The starting design is a 121-residue nanobody that lies along a mostly helical surface of SdpR, a transcriptional repressor from Bacillota. All structures, and the effects of every mutation, are inferred by computation rather than measured.

Target sequence: MDKNKLFIVLAEPNRRKILDLLRTQERSVGELVEILHLSQPGISKHLRILREANLVNVKKEGQSHIYQLDAEPLREIHNWFEPYQHFWSDKLDSLEKHLETEDRLINTKKRMNK

Starting design: QVQLVESGGGMVQPGGSLRLSCAASGFTDGLYLDHWVRRAPGKGPEWVSTILEVFNLTSYADSVEGRFTISRDNAKNTLYLQMNSLKPEDTALYYCAKLVYYESGSPLPYWGQGTQVTVSS

Here is the predicted structure of the unmutated complex.
């Protein structure tokens, strides 16, 4: 599973709010629109993105589409999060670049003051 | 303008405790992974701990697990590192770092200037 893609999907706060609401019970689009006070096209777009990421499932009950949480991708993140030291090590590549940039800025400031 | 400011470092005897803070400002909505990273004298950066607070997930380097605790106060937008049972090998410059996922593309890393922790034996 592509963890970066999943984190990008979860970066949008309304999608996180939708998942929180689905954690407690399955819900229709209309219920989500009413609770979150967002437009129906907006909610439908978020639900499509969440479904394509395998975070929600949909079933038809009468003329209503009912959404429910599929927690499997989140459970997979939970299960590997603690031992994933190499993932965090890859994110450290920018530390030395950041420190070098700060050193250049500090040295430029010192030269200007002298 | 985003800013991360660390504080709480100092000198402490072996076995002692310190609590580091990292105040964040200027960040907009996104998914945050908050980190502590340290750099000991003459060595490269070493990852210490990460928290993904929205899911209450934490992770620690083997060298600090059981002794250090990462936490976050969302109301104050502040990251903490509680360091107990400190050892001389914990002596380092400690940085907070924030990896921010926005919906548009690659995550962006942000770093503070660091706070010095010295454990003298």
């Amino acid at each position: 599973m592509d963890k970066n893609k999943l984190f990008i999907v979860l970066a949008e706060p309304n999608r996180r709010k939708i998942l929180d609401l689905l954690r407690t019970q399955e819900r229709s689009v209309g219920e989500l629109v009413e609770i979150l006070h967002l437009s129906q096209p907006g909610i439908s777009k978020h639900l499509r993105i969440l479904r394509e990421a395998n975070l929600v499932n949909v079933k038809k009950e009468g003329q209503s589409h009912i959404y429910q949480l599929d927690a499997e991708p989140l459970r997979e993140i939970h299960n590997w999060f603690e031992p994933y030291q190499h993932f965090w090590s890859d994110k450290l590549d920018s530390l030395e670049k950041h420190l070098e940039t700060e050193d250049r800025l500090i040295n430029t400031k010192k030269r200007m003051n002298k | 303008q985003v800013q991360l400011v660390e504080s709480g470092g100092g000198m402490v005897q072996p076995g002692g405790s310190l609590r580091l803070s990292c105040a964040a400002s200027g960040f907009t909505d996104g998914l945050y992974l908050d980190h502590w990273v340290r750099r000991a004298p003459g060595k490269g950066p070493e990852w210490v701990s990460t928290i993904l607070e929205v899911f209450n997930l934490t992770s620690y380097a083997d060298s600090v697990e059981g002794r250090f605790t990462i936490s976050r106060d969302n109301a104050k937008n502040t990251l903490y590192l509680q360091m107990n049972s400190l050892k001389p090998e914990d002596t380092a410059l400690y940085y907070c770092a924030k990896l921010v996922y926005y919906e548009s593309g690659s995550p962006l890393p942000y770093w503070g200037q660091g706070t010095q922790v010295t454990v003298s034996s």

Numbering runs sequentially along each chain, not by an antibody scheme. The binder's CDR1 rests on target F7, L10, A11, P13 and W88, while CDR2 covers a largely hydrophobic patch that includes target F7, L74, I77 and F81. CDR3 reaches target N4, E12, R15 and K91, and the framework lies against the target between Q85 and L99. Each candidate is built on the template, the best design so far, and compared with it.

The first candidate changes L to M at position 31, in CDR1, where the leucine rests against target F7, L10 and A11. This variant is predicted to bind the target less tightly than the template and is set aside. It has no reliable bound structure, so its contacts are unknown. Methionine is also hydrophobic, which suggests that the shorter, branched shape of leucine matters here.

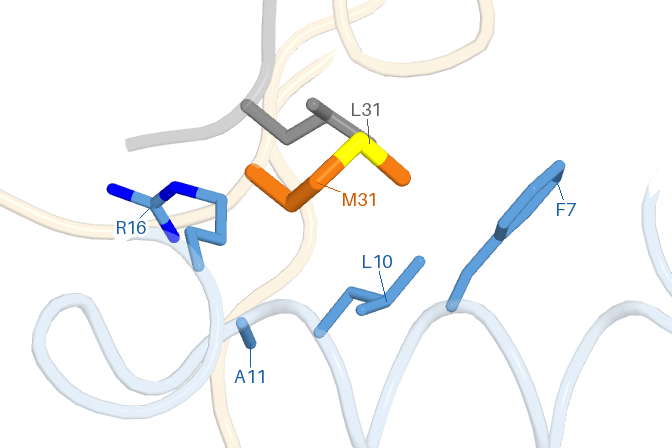
L to M at position 31 beside target F7, L10 and A11, with the old side chain gray, the new one orange and target residues blue. The close-ups each come from a single predicted structure, whose polar contacts are dashed; the text goes by what most predictions agree on, which may be fewer bonds.

Next comes Y to G at position 101, in CDR3. The tyrosine hydrogen-bonds to target N4 and lies against both N4 and F7. Predicted affinity for the target falls sharply, and the template stands. The variant cannot be placed with confidence, but glycine removes the whole side chain and loosens the loop, and either effect could be costly.

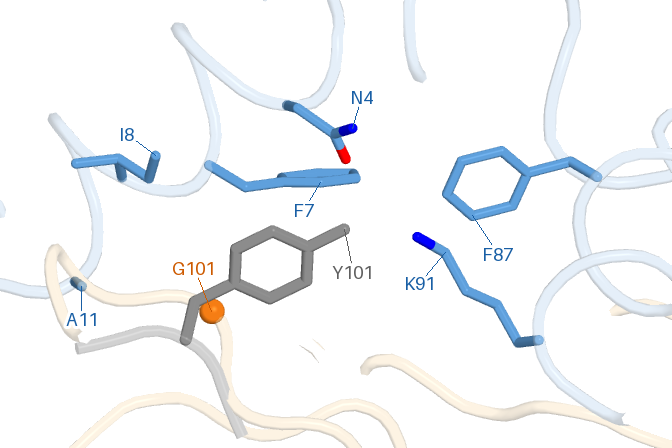
Y to G at position 101, laid onto the template's pose, near target N4, F7 and I8.

In CDR2, L to W at position 52 replaces a leucine that touches target F7 and F81. The mutation is thought to leave the binder far less able to bind, so it is dropped. No dependable pose emerges. A rigid double ring may simply be too bulky for the space beside the two phenylalanines.

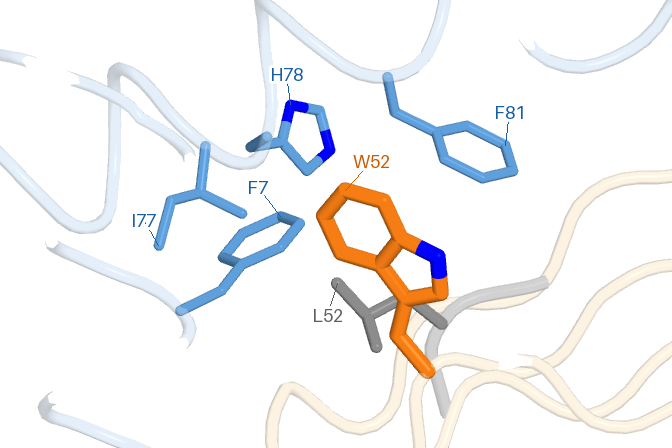
L to W at position 52, with target F7, I77, H78 and F81.

Further along CDR2, L to D at position 57 alters a residue lying on target I77, H78 and F81. With aspartate installed, the design is expected to prove a much inferior binder, and the leucine stays. The binding geometry is uncertain, though burying a carboxylate against a mostly nonpolar patch would probably be unfavorable.

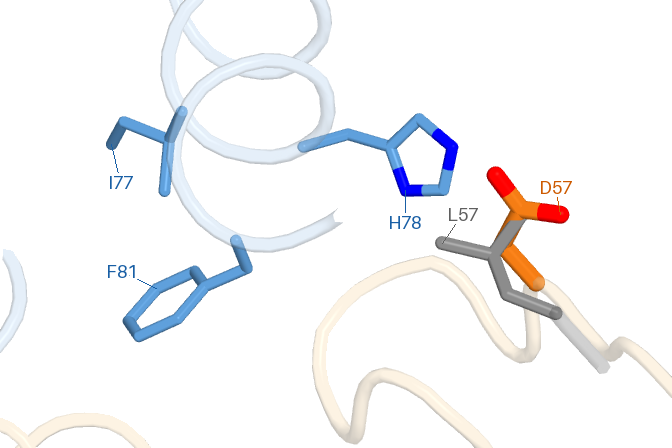
L to D at position 57, beside target I77, H78 and F81.

Another candidate makes the mutation Y to W at position 101, replacing the tyrosine that meets target N4 and F7. By prediction, it should bind less tightly than the template, and it is not kept. There is no trustworthy pose to inspect. The loss is smaller than with glycine, so an aromatic ring may preserve part of the tyrosine's role even with a different shape and no hydroxyl.

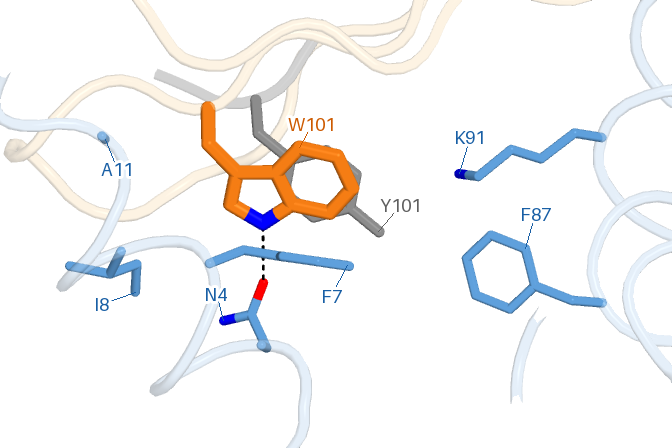
Y to W at position 101, among target N4, F7, F87 and K91.

Back in CDR1, L to D at position 33 replaces a leucine that leans on target W88. Computed affinity worsens greatly, leaving the template unchanged. The variant's placement is unresolved. A plausible cause is that a short, charged side chain covers the tryptophan poorly and is expensive to pull out of water.

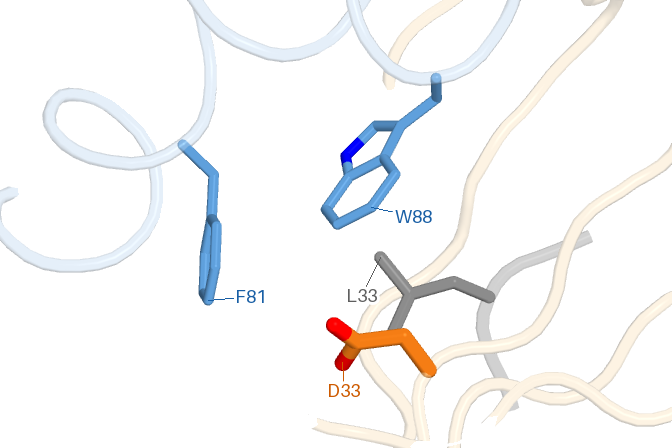
L to D at position 33, with target F81 and W88.

The next candidate pairs L to V at position 33 with L to Y at position 52. The first leucine contacts target W88, and the second target F7 and F81. The pair is predicted to leave the binder much less able to bind, and neither mutation is retained. No convincing complex results. Valine may be too short or tyrosine too bulky, but their effects cannot be separated.

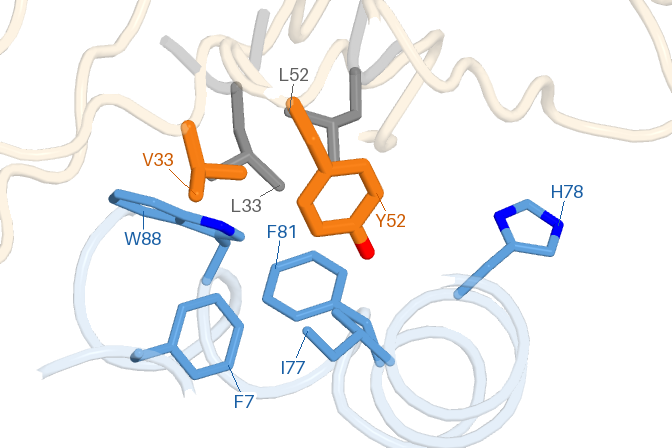
L to V at position 33 and L to Y at position 52, near target F7, F81 and W88.

In CDR3, P to Q at position 107 replaces a proline that only grazes target K91. With glutamine in place, the design is expected to be a roughly equivalent binder, so the template stays. The glutamine just brushes target N4. Elsewhere, binder T50 gains a hydrogen bond to target W88, and binder D29 loses contact with target P13. Neither proline nor glutamine engages the target much, which may explain the tie.

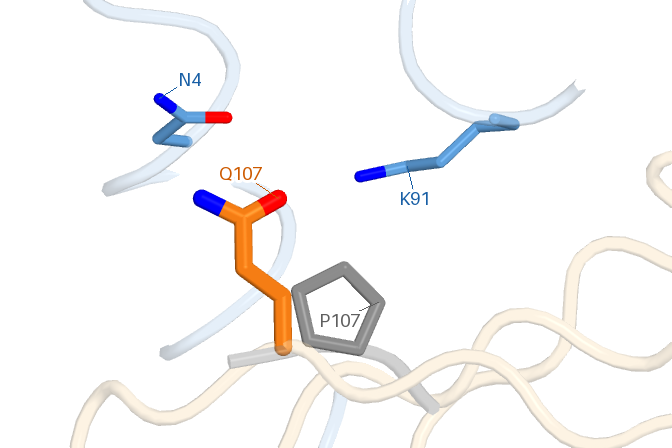
P to Q at position 107, with target N4 and K91.

The mutation V to W at position 54 acts on a CDR2 valine that makes only glancing contact with target R16. This variant is predicted to bind more tightly than the template and takes its place. The tryptophan spreads across target L10, R16, L19, D20 and L74 and hydrogen-bonds to D20, while binder F55 gains contact with target F7. The large ring probably fills space that valine leaves empty, and its NH suits the neighboring carboxylate.

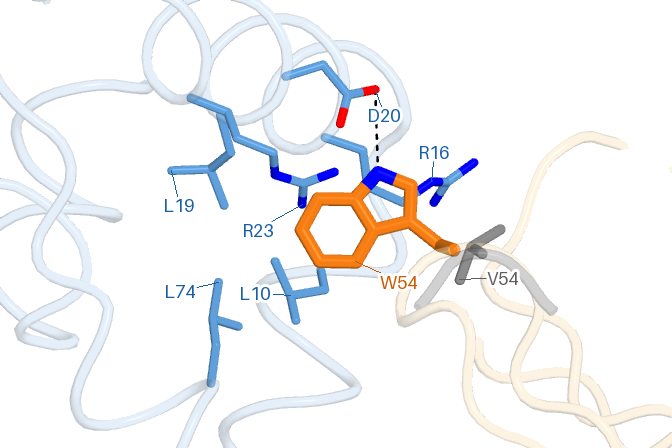
V to W at position 54, among target L10, R16, L19, D20 and L74.

On the template now carrying W54, L to Y at position 31 replaces the leucine next to target F7, L10 and A11. Modelled affinity drops steeply, and the mutation is discarded. The new contacts cannot be read reliably. Together with the methionine result, this suggests a snug site with little room for a longer side chain.

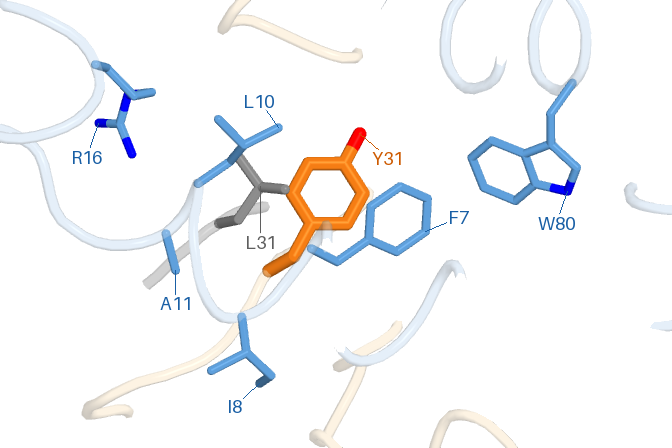
L to Y at position 31, near target F7, L10, A11 and W80.

In CDR3, L to W at position 99 changes a binder leucine that sits against target K91. The variant is thought to be about as able to bind as the template, which keeps its leucine. Tryptophan touches the same lysine and finds no additional partner, so its extra bulk appears to be tolerated but unused.

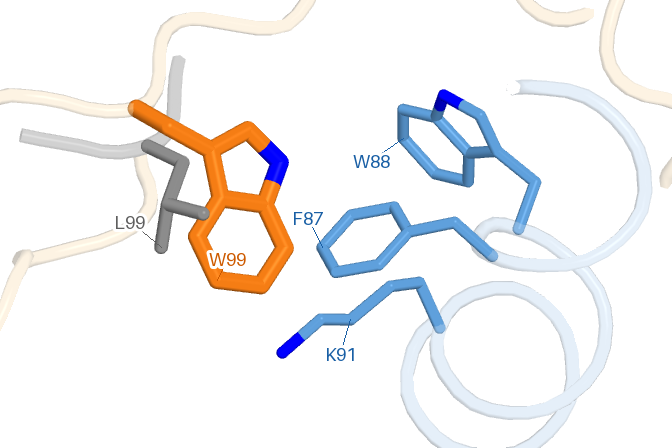
L to W at binder position 99, with target F87, W88 and K91.

Another pairing joins L to W at position 31 with L to I at position 52. The former leucine touches target F7, L10 and A11, and the latter target F7 and F81. With both installed, the design is predicted to prove a far inferior binder, and both are dropped. Its pose is uncertain. Crowding at position 31 would fit the earlier results there, but the isoleucine may contribute too.

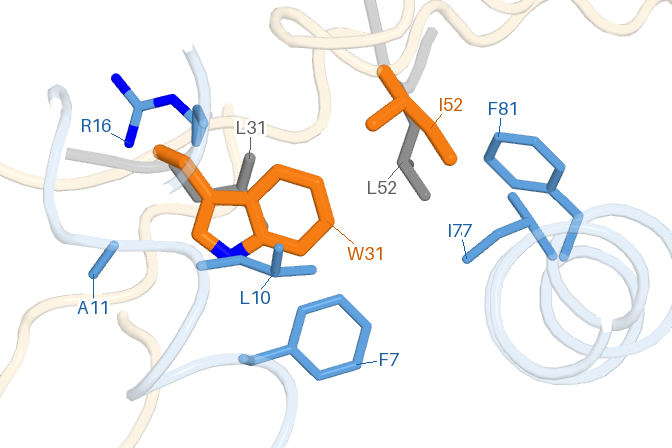
L to W at position 31 and L to I at position 52, beside target F7, L10, A11 and F81.

The following candidate combines L to M at position 52 with P to L at position 109. The leucine lies against target F7 and F81, while the CDR3 proline has no consistent contact. By prediction, this variant should bind more tightly, and it becomes the template with both mutations. Binder M52 keeps both phenylalanines and adds target W80, while binder L109 lightly touches target W88. Binder P45 also gains target L92, and binder T50 gains target Y84. Flexible methionine may reach where rigid rings cannot, and replacing the proline may let CDR3 settle differently, but neither mutation can be credited alone.

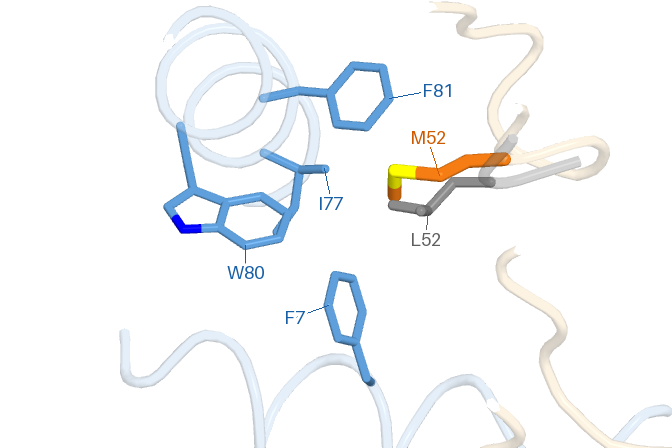
L to M at position 52, with target F7, I77, W80 and F81.

Next is P to I at position 107, where the proline has no stable target contact in the current template. Predicted affinity improves, and this candidate becomes the template. The isoleucine settles against target N4. Meanwhile, binder D29 loses a salt bridge with target R16, and binder E103 comes near the similarly charged target E12. The added packing seems to outweigh these costs. Glutamine barely reaches N4, although that comparison involves an earlier template.

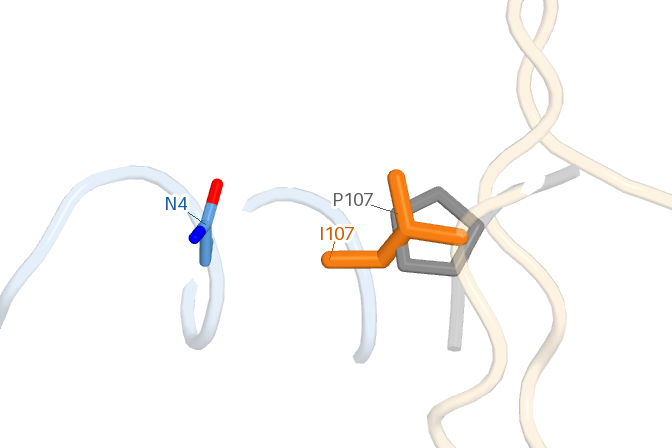
P to I at position 107, beside target N4.

The mutation Y to F at position 101 removes the hydroxyl from a tyrosine that now hydrogen-bonds to target K3 and N4 and rests on N4 and F7. It is expected to leave the binder less able to bind, so the tyrosine stays. Phenylalanine preserves the packing but makes neither hydrogen bond, a likely source of the loss. Contacts also shift at a distance, with binder W54 picking up target L74 and binder M52 losing target W80.

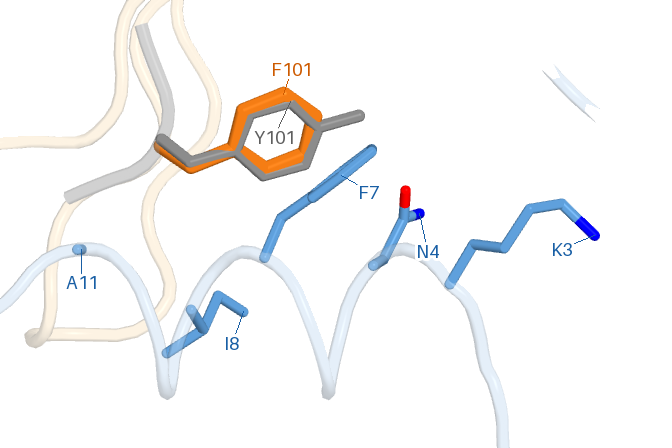
Y to F at position 101, near target K3, N4 and F7.

A related candidate combines Y to F at position 101 with E to D at position 103. The tyrosine engages target K3, N4 and F7, while the glutamate forms a salt bridge with target R15 and presses against the negatively charged target E12. With both installed, the design is predicted to be about an equivalent binder, and the template is unchanged. Binder F101 again packs without the hydrogen bonds, and binder M52 again loses target W80. The aspartate keeps the salt bridge and still touches target E12, but the two negative charges are no longer close. Reduced repulsion may offset the missing hydroxyl, though aspartate is not tested alone.

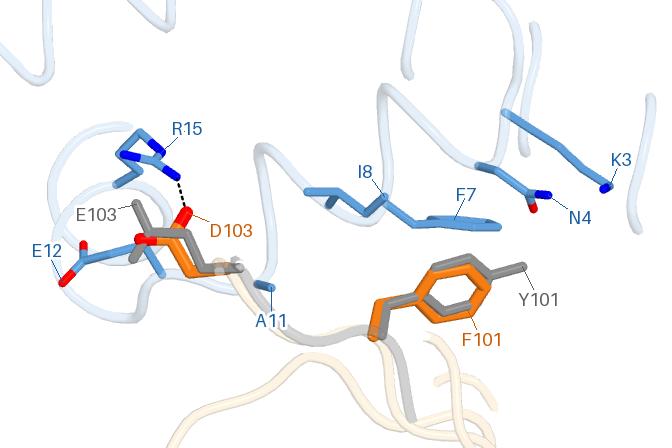
Y to F at position 101 and E to D at position 103, with target K3, N4, F7, E12 and R15.

Another candidate couples T to K at position 58 with E to S at position 103. The CDR2 threonine skims target F81, and the glutamate pairs with target R15 while lying against E12. The variant is predicted to bind about as well as the template and is not adopted. Lysine likewise only skims F81. Serine still touches target E12 but loses both the salt bridge and the like-charge approach, and binder L99 loses contact with target F87. The lost attraction and lost repulsion may roughly cancel, although the lysine could also play a part.

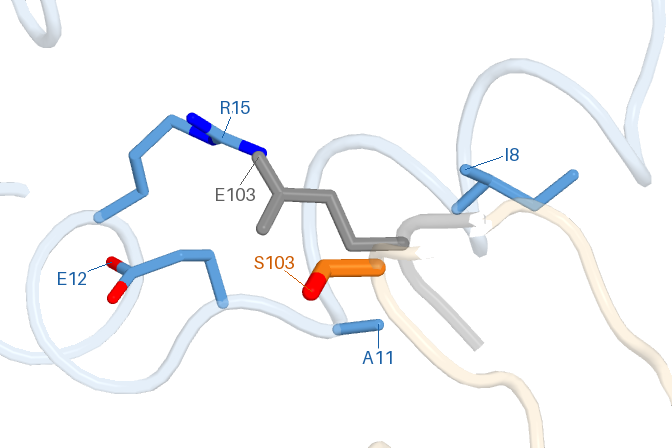
E to S at position 103, near target A11, E12 and R15.

The best design overall carries V to W at position 54, L to M at position 52, P to L at position 109 and P to I at position 107. It is predicted to bind far better than the starting design, with moderate confidence in the modelled interface.

Final design: QVQLVESGGGMVQPGGSLRLSCAASGFTDGLYLDHWVRRAPGKGPEWVSTIMEWFNLTSYADSVEGRFTISRDNAKNTLYLQMNSLKPEDTALYYCAKLVYYESGSILLYWGQGTQVTVSS

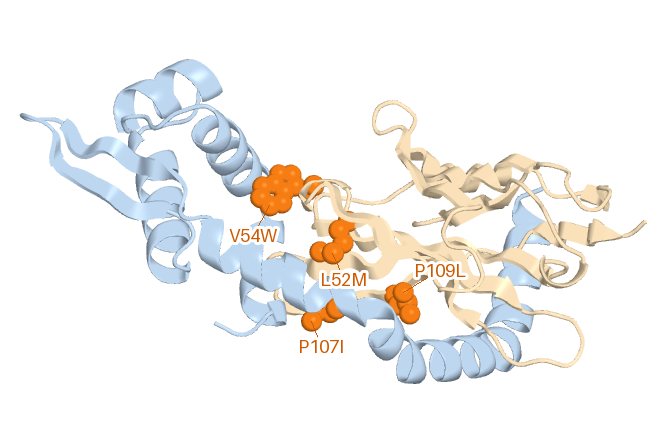
The whole final complex, with the target pale blue, the binder pale orange and the side chains that differ from the start as orange spheres.

The predictions favor a binder that covers target F7, L10, W80 and F81 with hydrophobic side chains of closely matched size. Leucine is preferred at binder positions 31, 33 and 57. Position 54 has room for tryptophan, which both packs broadly and hydrogen-bonds to target D20. Methionine at 52 and leucine at 109 are favored as a pair, the latter joining binder V37, W47 and W111 around target W88 in the final model.

In CDR3, the predictions favor tyrosine at 101, for its ring and its hydrogen bonds to target K3 and N4, and isoleucine at 107 against target N4. Binder positions 58, 99 and 103 appear more tolerant. The changes to avoid are aspartate at 33 or 57, glycine at 101, and large aromatic rings at 31 or 52. Even the conservative swaps to methionine at 31, or to phenylalanine or tryptophan at 101, weaken predicted binding when made alone.